# Designing a nanobody against a bacterial cation transport regulator

The target is a cation transport regulator from bacteria, possibly a single domain of it.

Target sequence: MPYKTIKDLPEGVQHVLPHHAQEIYRAAYNNAHSQYFKKDTRRDPEDSLEEICHRVAWGAVKVVYRKNAQGKWVEK

Starting nanobody (VHH): EVQLVESGGGVVQPGGSLRLSCVASRITVRRTMMAWYRQTPGNQRDWLATIPPDGDTLYADSVKGRFTVSRDNAKNTVYLQMNSLRPEDTALYYCRDWTHNYWGQGTLVTVSS

Backbone model:
């Protein structure tokens, strides 16, 4: 399901990631959701739309951010 | 239909440890954002920890250093190792599939002397 605001993101994302990283997560999730929802009306359980969207979103965040030695998420 | 079955709850003294298990069916935990929550009566469910598909775990400040989330992909199971338990950790503990938005029924943890 697409996320209308960052407040709808998974709590781990909201509570741990910087605000800009949350924006990246939301945008990447929603873009993937739109792209794959329109192209595929049947889903393999192992390739569910939600799995793809969360994987794409998390990956997009990790292109820009990393966890440092103190466990904080910082820009690369 | 997805089923998440939590277990491992019980009564423990302060300072003790418990390991909770969440066995999943009809999803693959390796591909899924899995999370643990807890709830006391009259309150919202509190997020505790998340394990994403890549295994780069996230923790709420209230449990960081005491709780560890992990998974066993072969058993399709997620764990919550809880150490240094306190009376305020008394709650009903839930496993959640954040990817597909499913919840388990919960397992009760009571920390009291």

The site spans helical target residues, including E11, V16, E51, H54, W58 and K62, along with strand residues K67 and W73 and loop residues such as P10 and D47. Numbering runs sequentially along each chain, not by an antibody scheme.

Every structure and binding outcome here comes from prediction rather than experiment. Each mutant is made from, and compared with, the best design so far, called the working design. Mutations are always in the binder.

## CDR1 and CDR2 contacts

Q: Binder T32, in CDR1, only grazes target E51. What does T32S do?

A: The mutant is predicted to bind better and becomes the working design. S32 still only grazes target E51, but binder H100 gains a hydrogen bond to that glutamate. Losing a methyl group may let the nearby loops settle differently.

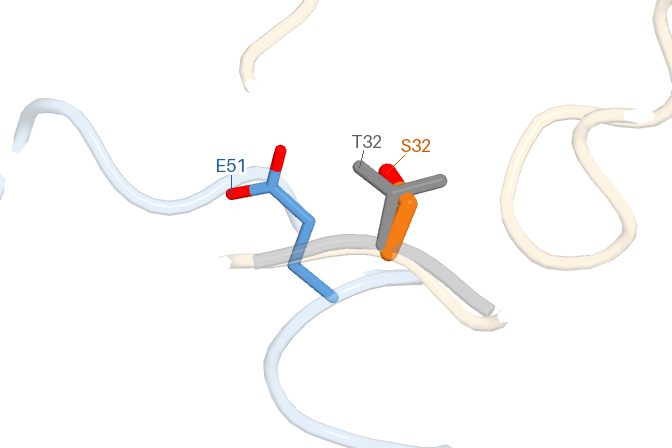
T32S beside target E51, with the old side chain gray, the new one orange and target residues blue. These views use one predicted model apiece and draw its polar contacts as dashes; the text goes by what most predictions agree on, which may be fewer bonds.

Q: Binder M33 rests on target H54. In CDR2, D56 forms salt bridges with target K62 and K67 and lies against W73, while T57 makes a backbone hydrogen bond to K67. How do M33R, D56F and T57Y fare together?

A: Predicted binding is far worse, and the mutant is dropped. No reliable binding pose emerges. Removing the aspartate's charge is a plausible cause, but the three mutations cannot be separated.

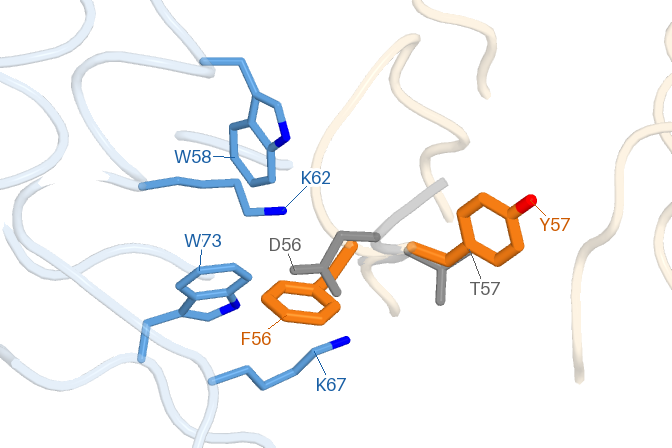
D56F and T57Y laid onto the earlier pose, with target W58, K62, K67 and W73.

## CDR3 and the neighbouring loops

Q: Binder W98, in CDR3, lies against target L9 and P10 and hydrogen-bonds to E11. What follows from W98D?

A: This mutant is predicted to bind far better and is carried forward. D98 only brushes target P10 and H54, and binder Y37 and R96 lose their hydrogen bond and salt bridge, respectively, to target E11. These contacts do not explain the gain; perhaps the bulky ring hinders the fit elsewhere.

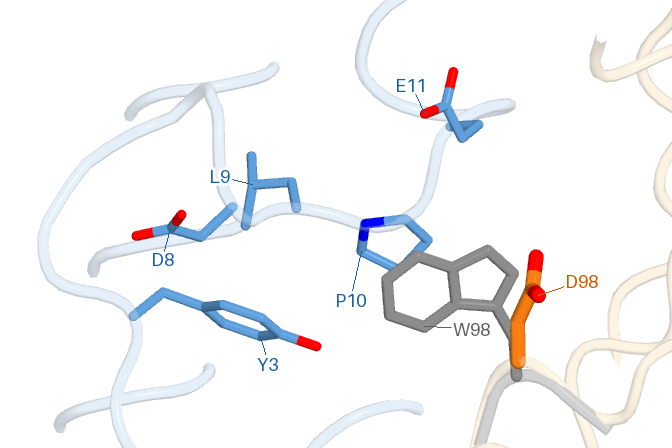
W98D with target Y3, D8, L9, P10 and E11.

Q: Binder D98 makes only light contact with target P10 and H54. What about reversing its charge with D98K?

A: The prediction is far worse binding, so D98 stays. The model finds no convincing pose. Although target E11 is nearby, lysine's length or positive charge appears unsuitable here.

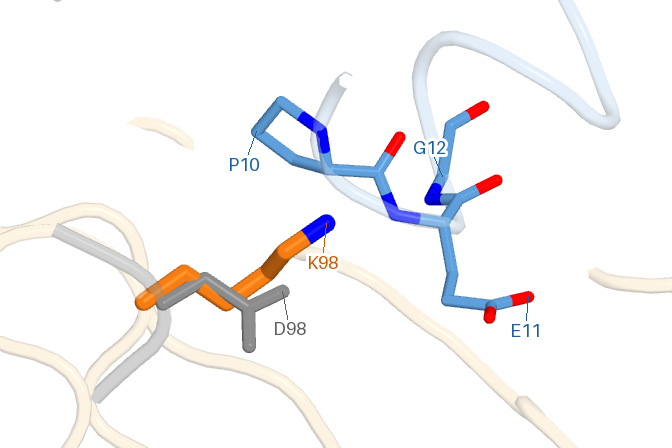
D98K laid onto the earlier pose, with target P10, E11 and G12.

Q: Binder R31, in CDR1, forms salt bridges with target E46 and D47 and packs against E46 and E51. In CDR2, P52 touches target W58, and L58 sits against target G12, V16, W58 and W73. What do R31K, P52L and L58F do together?

A: The combination is predicted to bind better, and all three enter the working design. K31 keeps the contacts with target D47 and E51, L52 still meets target W58, and F58 trades target G12 for K67. Leucine may cover the tryptophan better than proline, but no single mutation can take the credit.

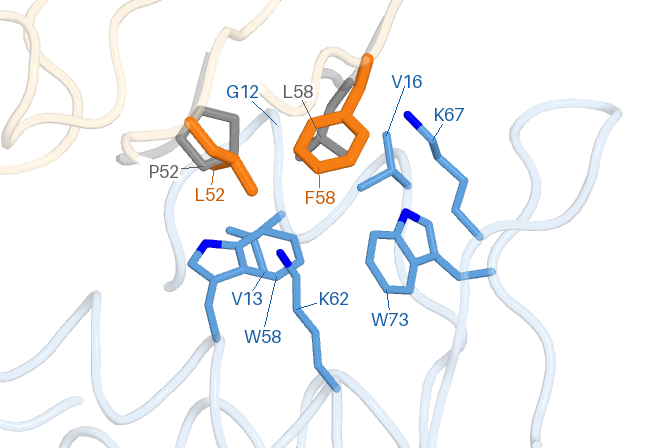
L58F and P52L with target G12, V13, V16, W58, K62, K67 and W73.

Q: Binder D98 skims target P10 and H54. How does D98E, with the same charge on a longer side chain, compare?

A: It is predicted to bind worse and is set aside. E98 packs against target P10, so closer contact brings no benefit. Together with the tryptophan and lysine results, this suggests that the position suits a short side chain.

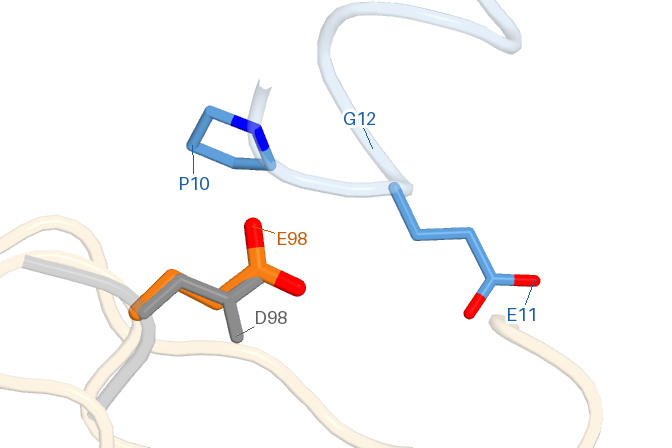
D98E with target P10, E11 and G12.

Q: Binder T99, in CDR3, nestles against target E50, E51 and H54. What happens with T99R?

A: Predicted binding becomes far worse, and T99 remains. No dependable pose is found. Arginine would complement the glutamates in charge, but it may be too large for the space threonine fills.

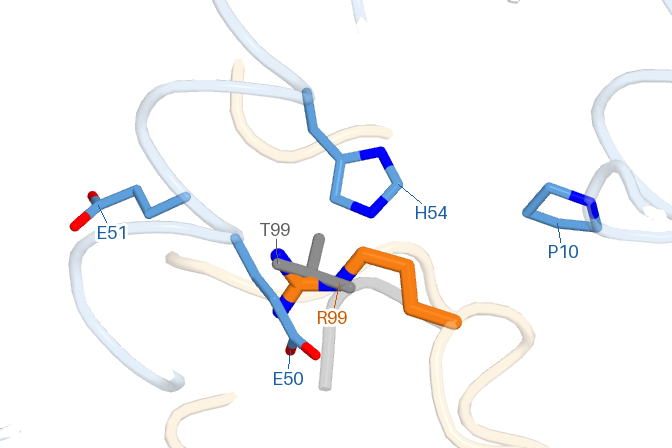
T99R with target P10, E50, E51 and H54.

## CDR2 at the target's tryptophans and lysines

Q: Binder F58 contacts target V16, W58, K67 and W73. What does the reversion F58L do?

A: The mutant is predicted to bind better and takes over as the working design. L58 regains target G12 and gives up K67, while binder M33 loses its contact with target W58. Leucine seems to fit this hydrophobic patch better than a rigid ring. The earlier gain therefore traces to R31K, P52L or both.

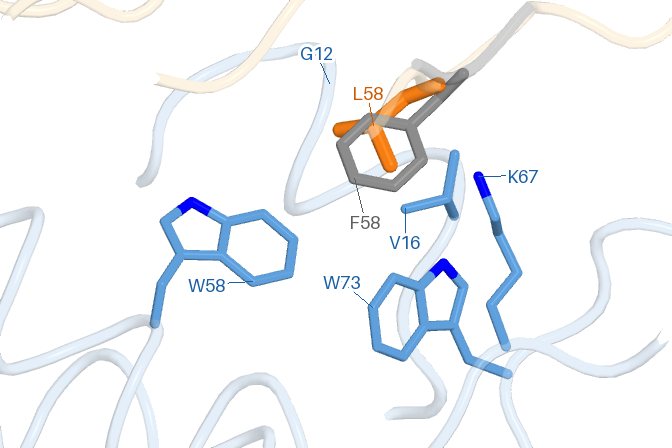
F58L with target G12, V16, W58, K67 and W73.

Q: In CDR2, binder D54 pairs with target K62, D56 pairs with K62 and K67, and Y59 grazes V16. How do D54E, D56I and Y59F fare?

A: Together they are predicted to bind far worse, and none is kept. E54 retains its salt bridge, but I56 only brushes target K62, K67 and W73, and F59 has no consistent contact. Binder M33 and H100 gain packing against target W58 and E50, respectively. The lost charge at binder position 56 is a likely contributor, though it is not isolated.

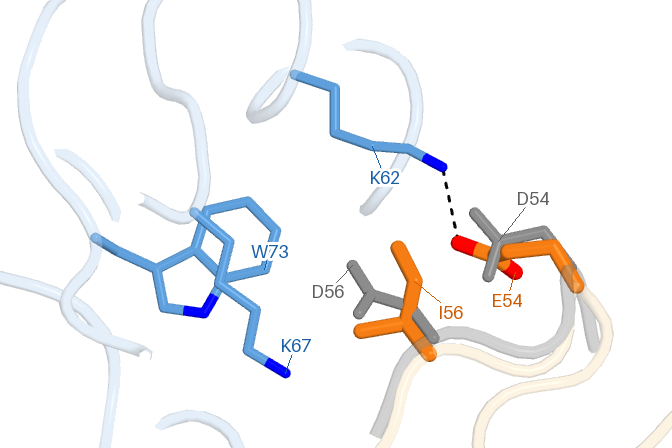
D56I and D54E with target K62, K67 and W73.

Q: Binder S32 grazes target E51, D54 bridges to K62, and D56 bridges to K62 and K67. What comes of S32D, D54E and D56T?

A: Far worse binding is predicted, leaving the working design unchanged. D32 puts a negative charge near target E51. E54 still pairs with target K62, but T56 hardly reaches K62, K67 or W73, and binder L58 loses target G12. Both repulsion and lost salt bridges could contribute.

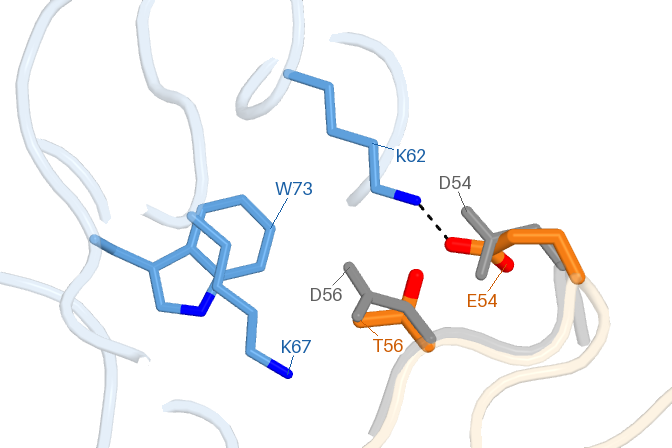
D56T and D54E with target K62, K67 and W73.

Q: Binder D56 engages both target K62 and K67. What does D56Y do alone?

A: The mutant is predicted to bind far worse and is discarded. It yields no trustworthy pose. Tyrosine cannot form the salt bridges and adds bulk, so this single mutation supports a preference for a compact acid.

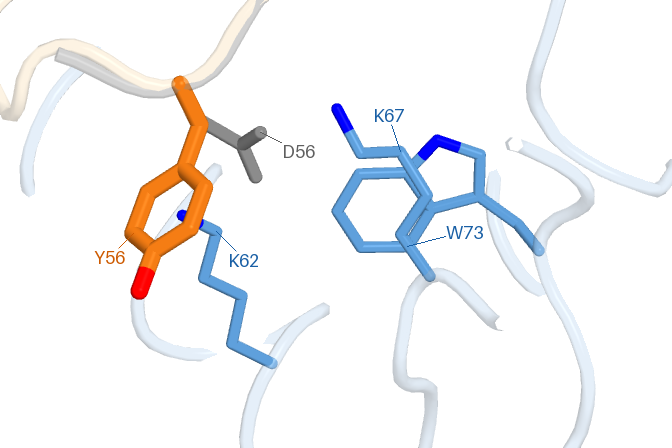
D56Y laid onto the earlier pose, with target K62, K67 and W73.

Q: Binder D54 forms a salt bridge with target K62. What is the effect of D54L?

A: Predicted binding is far worse, so D54 stays. L54 finds no stable partner, and binder D56 loses its bridge to target K67. The two aspartates may act together to position the loop.

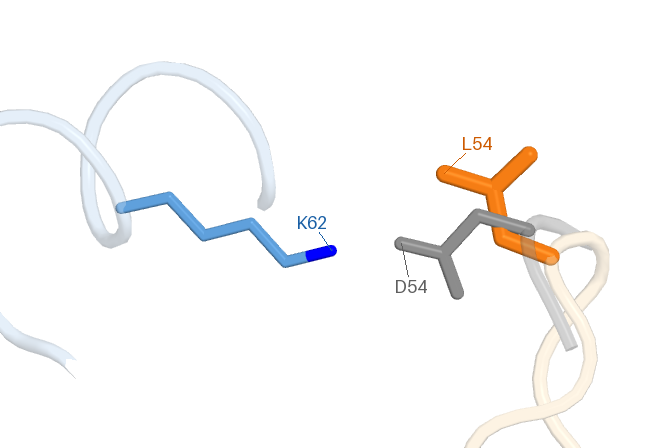
D54L with target K62.

Q: Binder S32 brushes target E51, D56 pairs with K62 and K67, and L58 lies against target G12, V16, W58 and W73. How do S32P, D56E and L58V fare?

A: This mutant is predicted to bind far worse and is not adopted. The model cannot place it with confidence. Proline could distort CDR1, glutamate could misplace the charge, and valine could underfill the patch; their effects cannot be told apart.

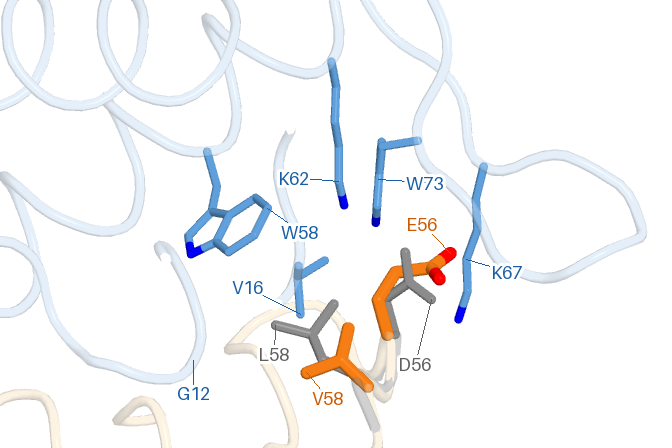
L58V and D56E with target G12, V16, W58, K62, K67 and W73.

## The CDR2 backbone and its flanking side chains

Q: Binder T57 hydrogen-bonds to target K67 through the backbone. What does T57L do?

A: It is predicted to bind about as well, and the working design keeps T57. L57 makes the same bond, which probably explains why the side chain matters little.

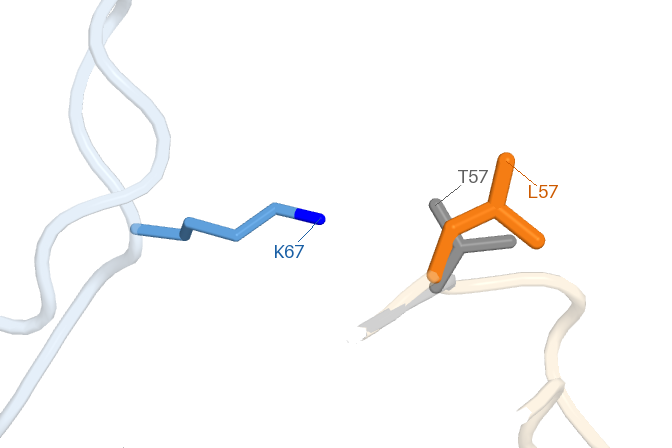
T57L with target K67.

Q: Binder L58 covers target G12, V16, W58 and W73. What happens with L58Y?

A: The prediction is far worse binding, and L58 is retained. Y58 touches target V16 and K67 and hydrogen-bonds to W73, while binder M33 gains target V13 and W58, and D98 packs against target P10. However, binder W47 loses target V16, D56 loses its bridge to K62, and T57 loses its backbone bond to K67. The ring seems to fit poorly, as phenylalanine's does, with the hydroxyl perhaps displacing the loop further.

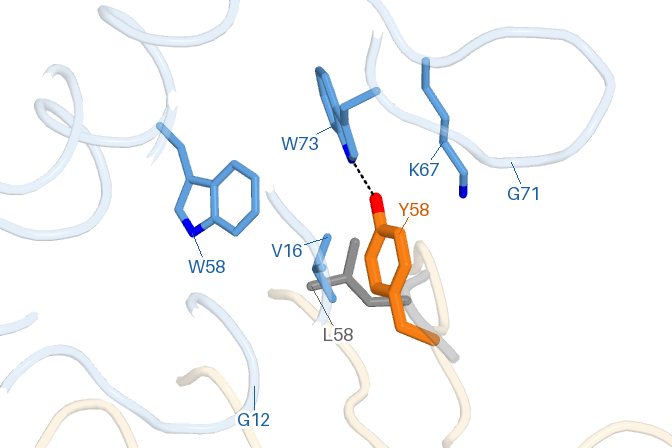
L58Y with target G12, V16, W58, K67, G71 and W73.

Q: Binder D54 pairs with target K62. What does the small, polar replacement D54T do?

A: It is predicted to bind far worse and is left behind. T54 lies against target R55 instead. Binder D56 gains packing and a hydrogen bond with target W58 but loses its bridge to K67, and binder L58 loses target W73. As with leucine, removing the charge appears to unsettle neighbouring contacts.

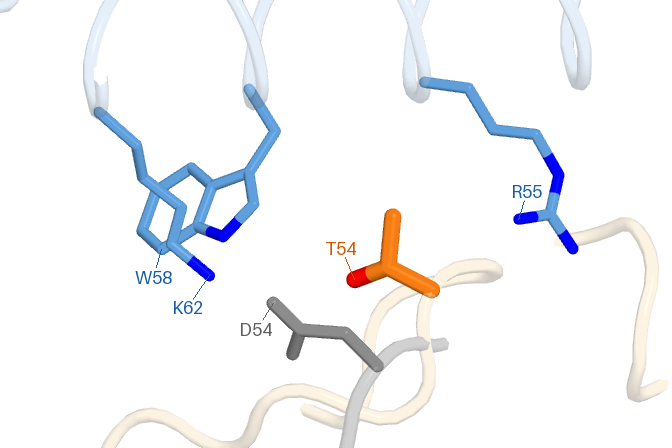
D54T with target R55, W58 and K62.

## What this target wants

The best design carries R31K, T32S, P52L and W98D. It is predicted to bind far better than the starting nanobody, with a confidently modelled interface.

Final sequence: EVQLVESGGGVVQPGGSLRLSCVASRITVRKSMMAWYRQTPGNQRDWLATILPDGDTLYADSVKGRFTVSRDNAKNTVYLQMNSLRPEDTALYYCRDDTHNYWGQGTLVTVSS

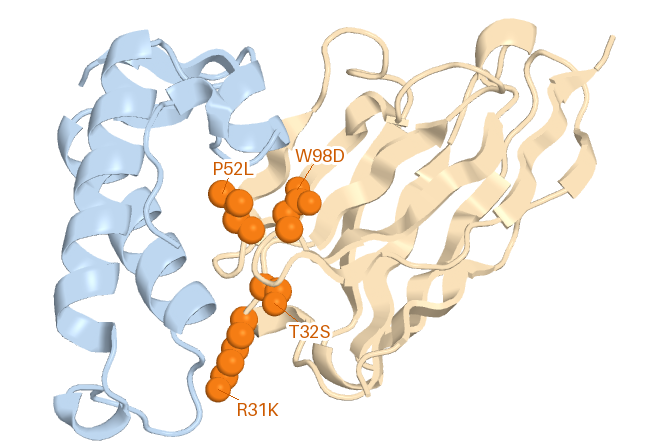
The final complex, with the target pale blue, the binder pale orange and side chains that differ from the start as orange spheres.

The predictions favor aspartates at binder positions 54 and 56, facing target K62 and K67, beside a hydrophobic contact formed by binder L52 on target W58 and binder L58 on target G12, V16, W58 and W73. Position 57 contributes through its backbone and accepts threonine or leucine.

On the target's acidic side, the favored binder has K31 pairing with target D47, a small serine at 32, a short aspartate at 98 and a compact threonine at 99. Binder M33 and H100, with framework residues Y37 and W47, complete the modelled interface, though none is tested alone.

The predictions argue against uncharged replacements for the CDR2 aspartates, aromatic rings at binder position 58, and long or bulky side chains at 98 and 99, even when their charge looks complementary to the target.